# Reading a nanobody interface through its side chains

The starting design is a 112-residue nanobody with no settled place on its target: the prediction cannot position it with confidence. That target is a ProQ/FinO domain-containing protein from Betaproteobacteria, possibly just one domain of it. Every structure and verdict here comes from a computer model, with nothing measured at the bench.

Target sequence: MPNIPQHRDPVLAQLIAAYPAFRDTRPLALGIHKLIMAAHPEIDKGALRKTLQRYTAATKYLKAIAAGGARFGLDGQPAGEITAEQQKQAADSVKERFRKQAEQRREMLKAQEHQTKLNQLVDKFKQR

Starting nanobody: EVQLVESGGGLVQAGGSLRLSCVASGITLENHVTAWYRQPPGNERDWVATIYNGLTAYADSVKGRFTVSRDNAKNTLYLQMNSLEPEDTATYYCWDLDAEIWGQGTLVTVSS

This is the structural model for those sequences.
């Protein structure tokens, strides 16, 4: 049950340390990876691509897109807007994730209820 | 031939301003990542500022004092340097990430 994030992505850790846009999970400007590559030539391009793919796919980021508004550059300046289509796609994705989570919880509760009823029946047979 | 040519460097007093230009020939800068770097005397080349399609980013040491811009019609990258300090003394280089080329540099000397 650990809720503390592990630093399994050293590129992401570096970006969070350097830029409020990553720290605050702000919607990122299109092409942000090019600014990062120029400022941080030591970061492997493949690792950066994977980091950004994972980061922008996370539920927290999708919620930020679903809220709409501006996209932001590395220094926090507004740089472009979230389109209505992007906003809707993100909102739909978040909804679907919550729907699946609720379904999984419901199935777990059904399984627990079934096991409880089986245990009660076993106890009754023991007593006759 | 592909070239980046910087100009606008010189001697300036602390608190002063300079505008550097970087003219590209043989390539088109539009949609490229272009940047300014500087090399202080006896030190390594340091990143200063980047521009890509209107997006900009700055090193902490120059934020609020320097502004990078690009005029795509003139195929020219600019660096407006205000409130110059002696620590800004360096050779300034224009760089194009996509073409992987550097300019020859322009010297900026800031006197106290």
């Amino acid at each position: 049950m650990p809720n503390i994030p592990q630093h399994r992505d050293p590129v992401l850790a570096q970006l969070i340390a350097a830029y409020p846009a990553f720290r605050d999970t702000r919607p990122l400007a299109l092409g942000i990876h090019k600014l990062i590559m120029a400022a941080h030539p030591e970061i492997d391009k493949g690792a950066l691509r994977k980091t950004l793919q994972r980061y922008t796919a996370a539920t927290k980021y999708l919620k930020a897109i679903a809220a709409g508004g501006a996209r932001f550059g590395l220094d926090g300046q507004p740089a472009g807007e979230i389109t209505a289509e992007q906003q809707k796609q993100a909102a739909d994705s978040v909804k679907e994730r919550f729907r699946k989570q609720a379904e999984q919880r419901r199935e777990m509760l059904k399984a627990q209820e079934h096991q409880t009823k089986l245990n009660q029946l076993v106890d009754k047979f023991k007593q006759r | 031939e592909v070239q980046l040519v910087e100009s606008g460097g010189g001697l300036v007093q602390a608190g002063g301003s300079l505008r550097l230009s970087c003219v590209a020939s043989g390539i088109t800068l539009e949609n490229h990542v272009t940047a300014w770097y500087r090399q202080p005397p006896g030190n390594e080349r340091d990143w200063v500022a980047t521009i890509y399609n209107g997006l900009t980013a700055y090193a902490d040491s120059v934020k609020g004092r320097f502004t990078v811009s690009r005029d795509n019609a003139k195929n020219t990258l600019y660096l407006q340097m205000n409130s110059l300090e002696p620590e800004d003394t360096a050779t300034y280089y224009c760089w194009d990430l996509d073409a992987e080329i550097w300019g020859q540099g322009t010297l900026v000397t800031v006197s106290s």

Residues are numbered sequentially along each chain, without an antibody numbering scheme. Each trial makes one or more swaps in the incumbent, the best design so far, and is judged against it.

Trial 1. What does Y52D do in the nanobody's CDR2 loop? It trades a large aromatic ring, with no known target partner, for a short acid. Prediction: the swap is disfavored by the calculation. The binder remains unplaced, so no contact explains the result.

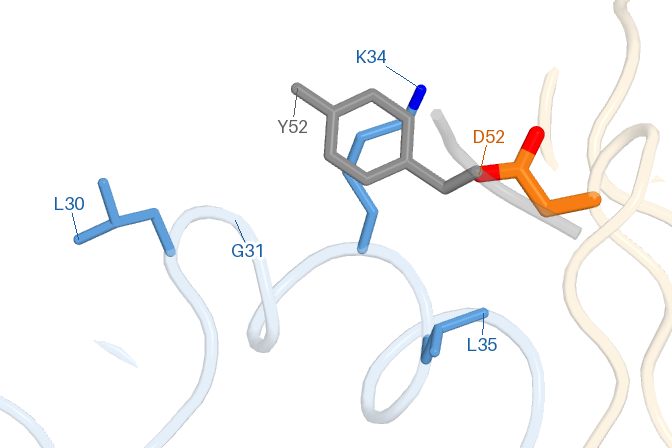
Y52D beside target L30, G31, K34 and L35, with the old side chain gray, the new one orange and target residues blue. The close-ups each come from a single predicted structure, whose polar contacts are dashed; the discussion ignores those that don't recur across predictions.

Trial 2. How does L55G, also in CDR2, compare? Leucine has no established contact, and glycine removes its side chain altogether. Prediction: this is damaging. There is still no reliable pose, though lost hydrophobic surface or a looser loop could be responsible.

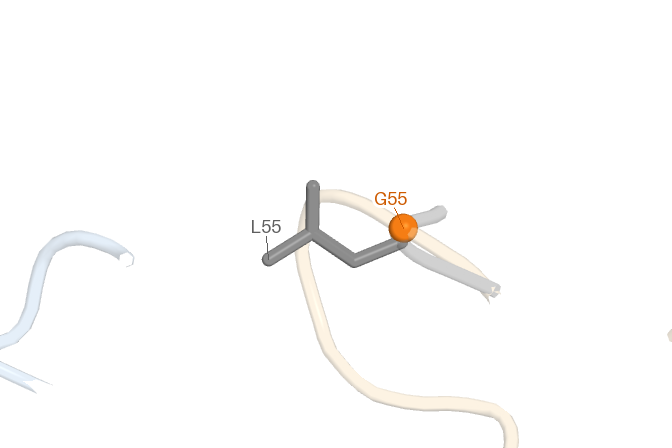
L55G, with the old binder laid onto the new pose and no target residue near enough to draw.

Trial 3. What about L97H in CDR3? A polar ring replaces a leucine whose partners are unknown. Prediction: the calculation disfavors histidine. The complex stays uncertain, and the reason with it.

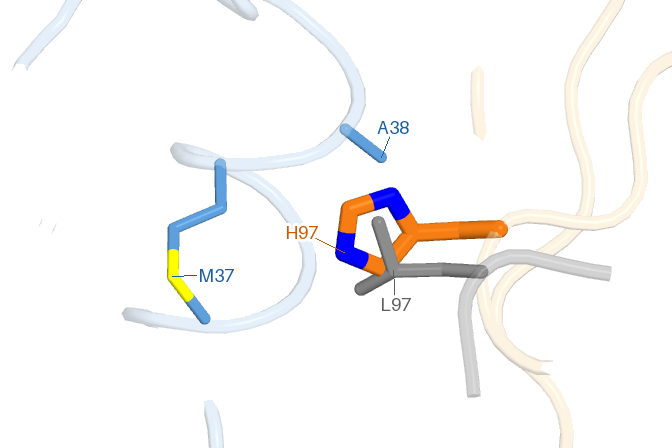
L97H near target M37 and A38.

Trial 4. How does A57M fare in CDR2? Alanine's methyl group, with no assigned contact, becomes a long, flexible chain. Prediction: the swap is damaging. The extra hydrophobic reach does not settle the binder on the target.

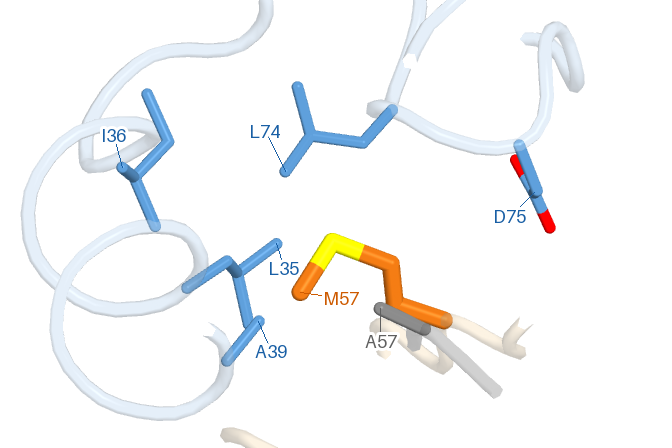
A57M with target L35, I36, A39, L74 and D75.

Trial 5. What happens with A57V and Y58F together? These CDR2 neighbors, neither with a known partner, gain a branch and lose a hydroxyl, respectively. Prediction: the pair is disfavored. No dependable pose emerges, and the two effects cannot be separated.

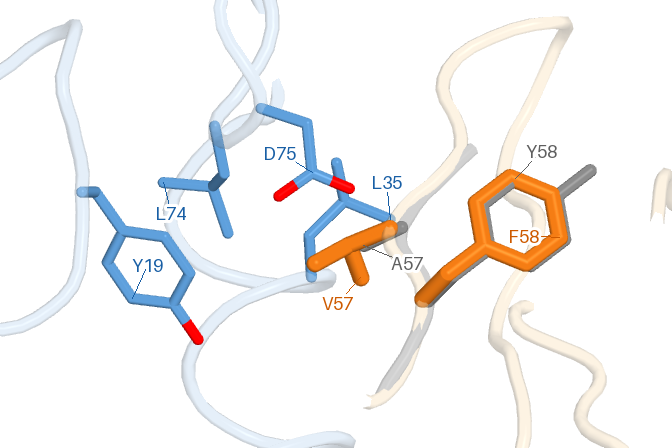
A57V and Y58F with target Y19, L35, L74 and D75.

Trial 6. How do Y52R and Y58V compare? Two CDR2 tyrosines without established contacts give way to a positive charge and a small branched group. Prediction: the combination is damaging. The binder again lacks a convincing position, and either swap could be responsible.

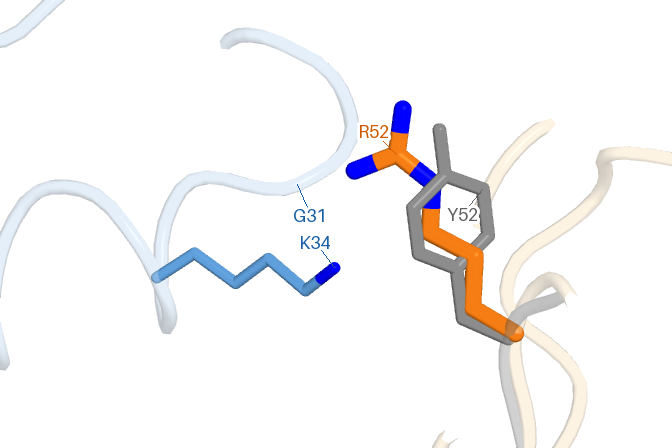
Y52R near target G31 and K34, with the old binder laid onto the new pose.

Trial 7. What does Y52F do? The CDR2 tyrosine, still without a known partner, keeps its ring and loses its hydroxyl. Prediction: phenylalanine is disfavored by the calculation. No pose explains why, but since aspartate also loses, the ring and hydroxyl may be useful in combination.

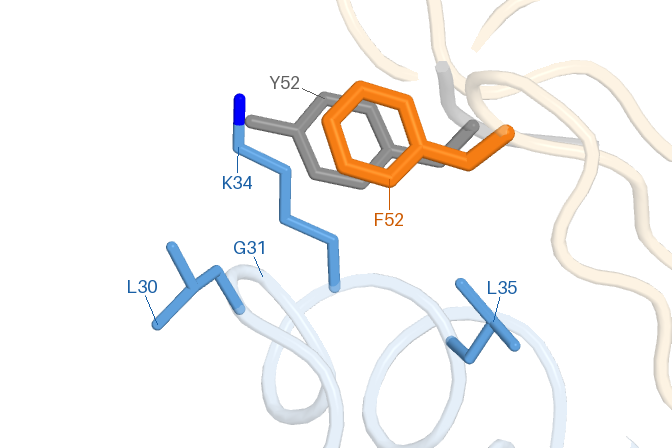
Y52F beside target L30, G31, K34 and L35.

Trial 8. How does V33Y fare in CDR1? A compact valine with no assigned contact becomes a bulky aromatic. Prediction: the swap is damaging. With neither version reliably placed, the cause is unclear, and the starting design remains the incumbent.

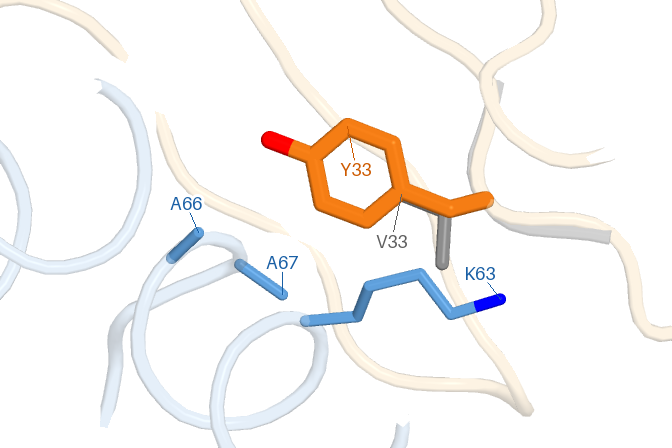
V33Y with target K63, A66 and A67, the old binder laid onto the new pose.

Trial 9. What about L97M in CDR3? The branched leucine, whose partners are unknown, becomes an unbranched side chain that is also hydrophobic. Prediction: methionine is advantageous, and L97M is carried forward. The binder now takes a defined position, with M97 resting against K34, M37 and A38 on a target helix. Its flexible chain may follow that surface better than leucine's fork or histidine's rigid, polar ring.

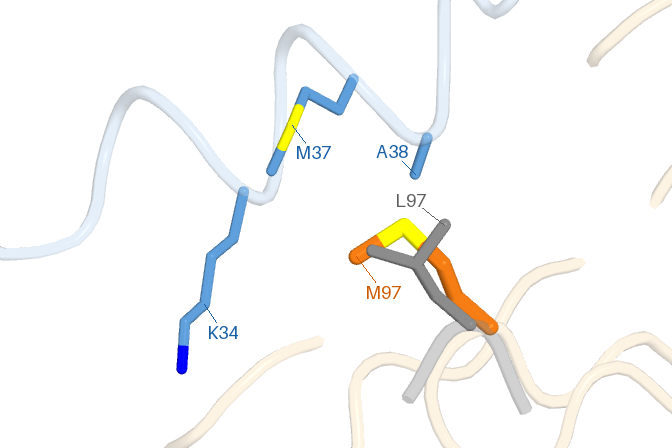
L97M with target K34, M37 and A38.

Trial 10. How does A57S affect this incumbent? It adds a hydroxyl to the CDR2 alanine that nestles against target L35 and L74. Prediction: the swap is strongly disfavored, and the pose becomes unreliable. A hydroxyl between two leucines probably gives up water without finding a hydrogen-bond partner. The earlier loss with methionine suggests that size matters here too, although that comparison had no pose.

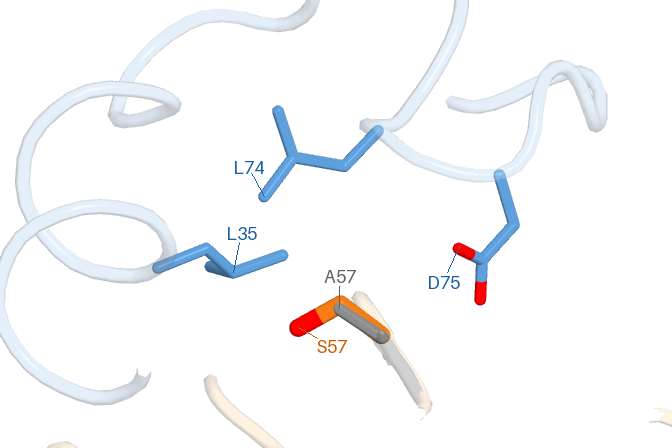
A57S with target L35, L74 and D75, the variant laid onto the earlier design's pose.

Trial 11. What does T56G do? This CDR2 threonine only grazes target L35 and D75. Prediction: glycine is highly damaging. The model can no longer place the binder, a loss such light contacts hardly explain. Threonine's branched side chain may restrain the loop, keeping L55 and A57 in position.

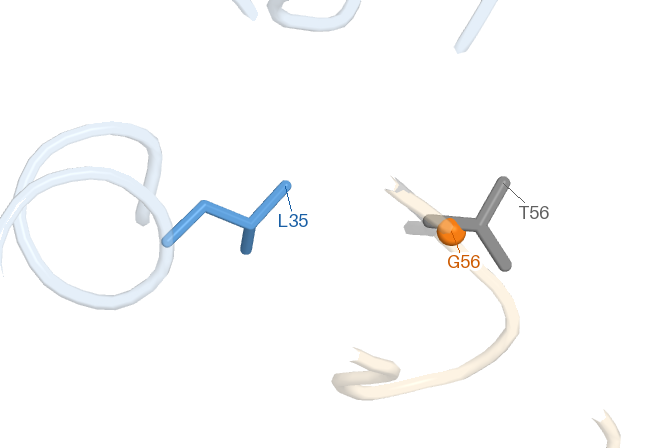
T56G near target L35, the variant laid onto the earlier design's pose.

Trial 12. How do T50G and L55V fare together? In CDR2, T50 lies against target A38, while L55 meets target A29, L35 and A79. Prediction: the calculation heavily disfavors the pair, and the defined pose disappears. Both swaps shorten side chains that touch the target, plausibly leaving gaps, but their shares of the loss are unknown.

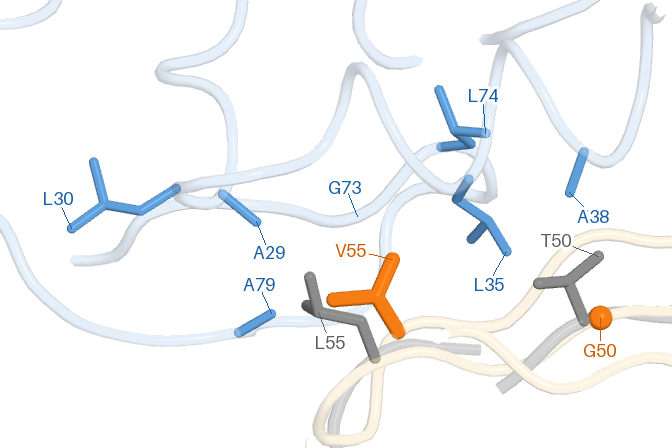
L55V and T50G with target A29, L30, L35, A38, G73, L74 and A79.

Trial 13. What about L55D? An acid of similar shape replaces the leucine touching target A29, L35 and A79. Prediction: the swap is severely damaging, leaving no trustworthy pose. Those three side chains are nonpolar, so they probably offer nothing to offset the cost of burying a charge.

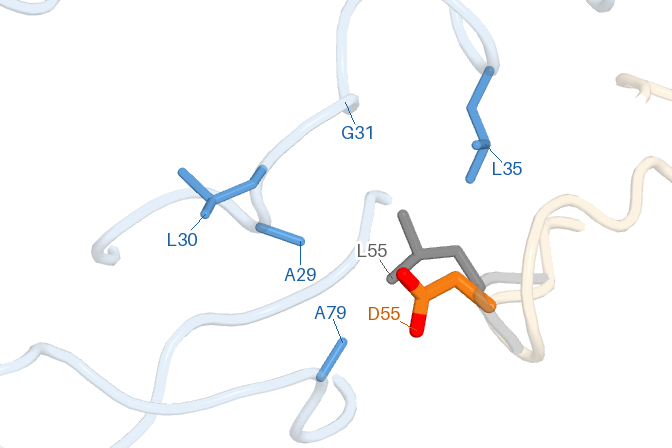
L55D with target A29, L30, G31, L35 and A79, the variant laid onto the earlier design's pose.

Trial 14. How does Y58R compare? The CDR2 tyrosine makes a backbone hydrogen bond to target D75, and arginine puts a positive charge near that acid. Prediction: arginine is disfavored. The placement becomes uncertain, with no salt bridge established. A backbone bond needs no particular side chain, so the ring may help by supporting the local structure.

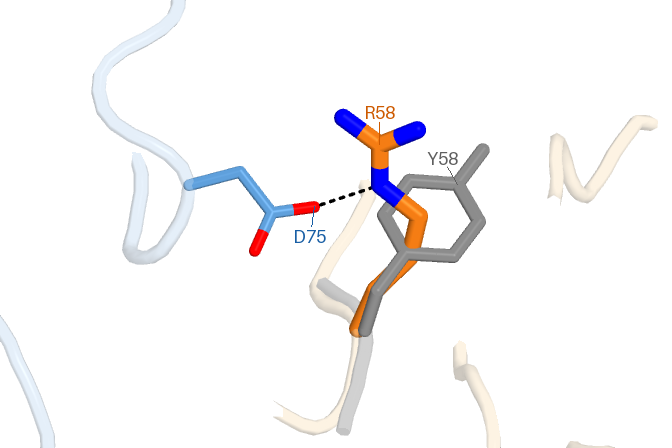
Y58R beside target D75.

Trial 15. What happens when A57S accompanies Y58F? Binder A57 touches target L35 and L74, and Y58 bonds through its backbone to target D75. Prediction: the pair is very damaging, and confidence in the pose is lost. A57S alone already causes a large loss, so this shows only that Y58F does not rescue it.

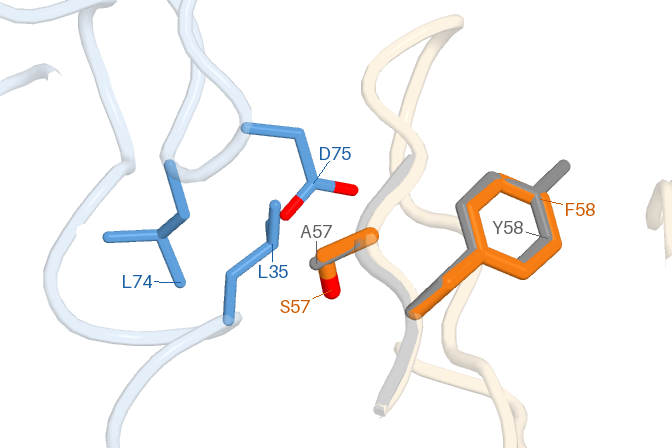
A57S and Y58F with target L35, L74 and D75, the variant laid onto the earlier design's pose.

Trial 16. What does L55P do? Proline's compact ring replaces the leucine that reaches target A29, L35 and A79. Prediction: the calculation strongly disfavors it, and the binder loses its defined position. Being nonpolar is apparently insufficient. Proline constrains the backbone and, like glycine, valine and aspartate, lacks leucine's hydrophobic reach.

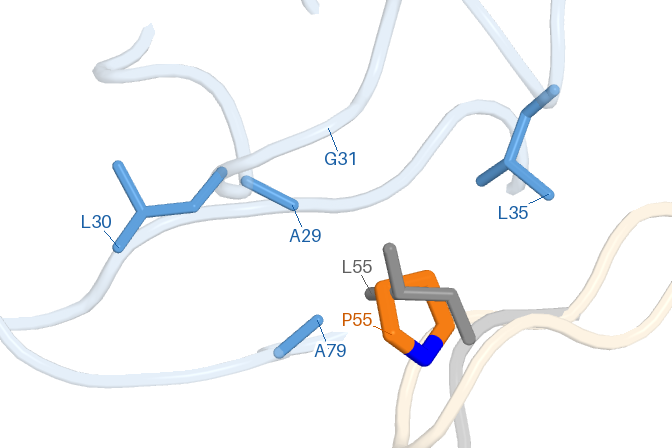
L55P with target A29, L30, G31, L35 and A79.

Trial 17. How do T34L and Y58F fare together? Binder T34, in CDR1, has no consistent target contact, while Y58 makes the backbone bond to target D75. Prediction: the pair is favored, and both swaps join L97M in the incumbent. F58 keeps the bond, binder L34 makes no consistent contact, and M97 no longer rests on target K34. These contacts do not explain the gain. Better packing within the nanobody is possible, but neither swap is tested alone, so neither can take the credit.

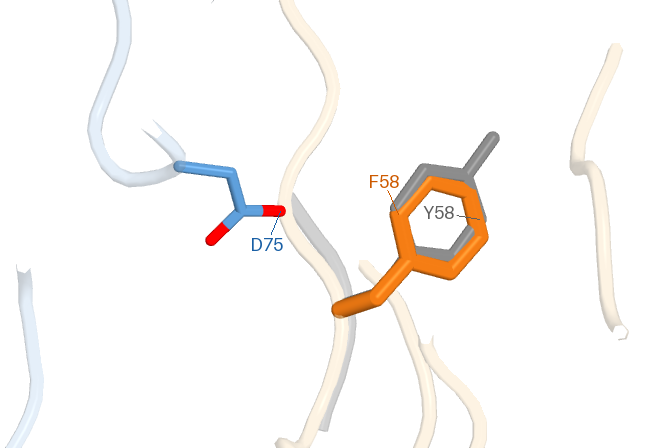
Y58F beside target D75.

Trial 18. What about V33L in CDR1? It adds one carbon to the valine lying against target K34. Prediction: leucine is highly damaging, and no reliable pose survives. Tyrosine also loses here, in the unplaced starting design, so the position may have little room for anything larger than valine.

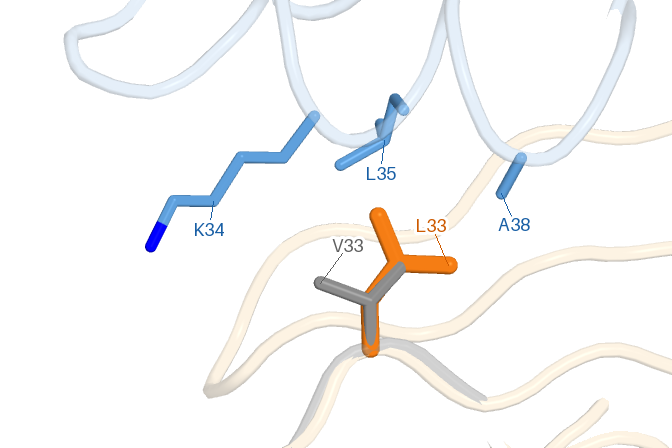
V33L with target K34, L35 and A38, the variant laid onto the earlier design's pose.

Trial 19. How does E100N compare? This CDR3 glutamate has no lasting contact with the target, and asparagine is shorter and neutral. Prediction: the swap is advantageous and is carried forward. N100 makes no lasting contact either, so any explanation is indirect, perhaps a change in the loop's shape or charge.

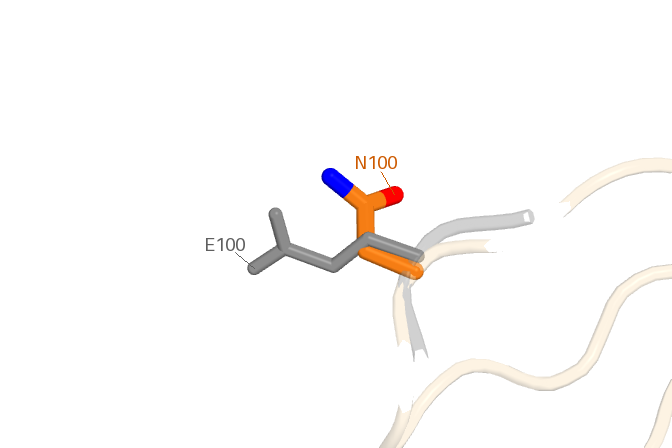
E100N, with no target residue near enough to draw.

The best design overall carries T34L, Y58F, L97M and E100N. The calculation favors it over the start by a wide margin, although confidence in its modelled interface is only moderate.

Final nanobody: EVQLVESGGGLVQAGGSLRLSCVASGITLENHVLAWYRQPPGNERDWVATIYNGLTAFADSVKGRFTVSRDNAKNTLYLQMNSLEPEDTATYYCWDMDANIWGQGTLVTVSS

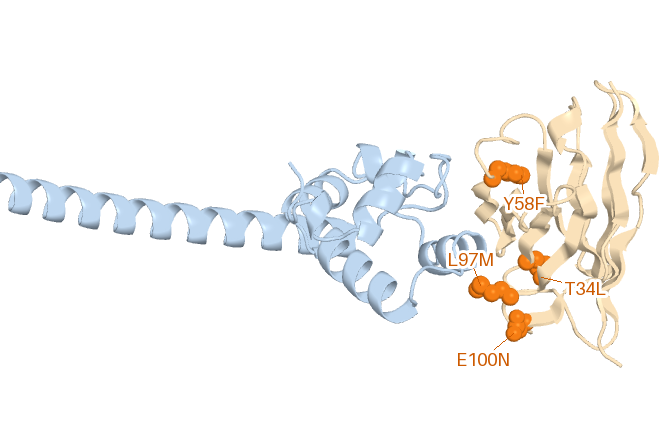
The whole final complex, with the target pale blue, the binder pale orange and side chains that differ from the start as orange spheres.

What does this target want from a binder? The predictions favor close, largely nonpolar coverage of the helix bearing target K34, L35, M37, A38 and A39. Flexible methionine at binder position 97 covers M37 and A38, and compact V33 meets K34. Binder T50 touches L35 and A38, while Y52 lies against K34 and L35 and hydrogen-bonds to K34. Three positions never varied complete this face: W95 against A38, W47 against A39, and Y37 bonding to the backbone of A38.

For the neighboring target loops, the predictions favor leucine at binder position 55, against A29 and the helix's L35, and small, nonpolar alanine at 57, against L74. Binder T56 and aromatic F58 make backbone hydrogen bonds to target Q77 and D75, respectively, and the nanobody's framework K63 forms a salt bridge with D75. Away from direct contact, the calculation prefers asparagine to glutamate at binder position 100, and favors leucine at 34 in combination with F58.

The swaps to avoid in the binder, on these predictions, are charge or shorter side chains at 55, a hydroxyl at 57, glycine at 56, arginine at 58 and extra bulk at 33. Evidence from the unplaced starting design also argues against replacing Y52, enlarging A57 or putting histidine at 97.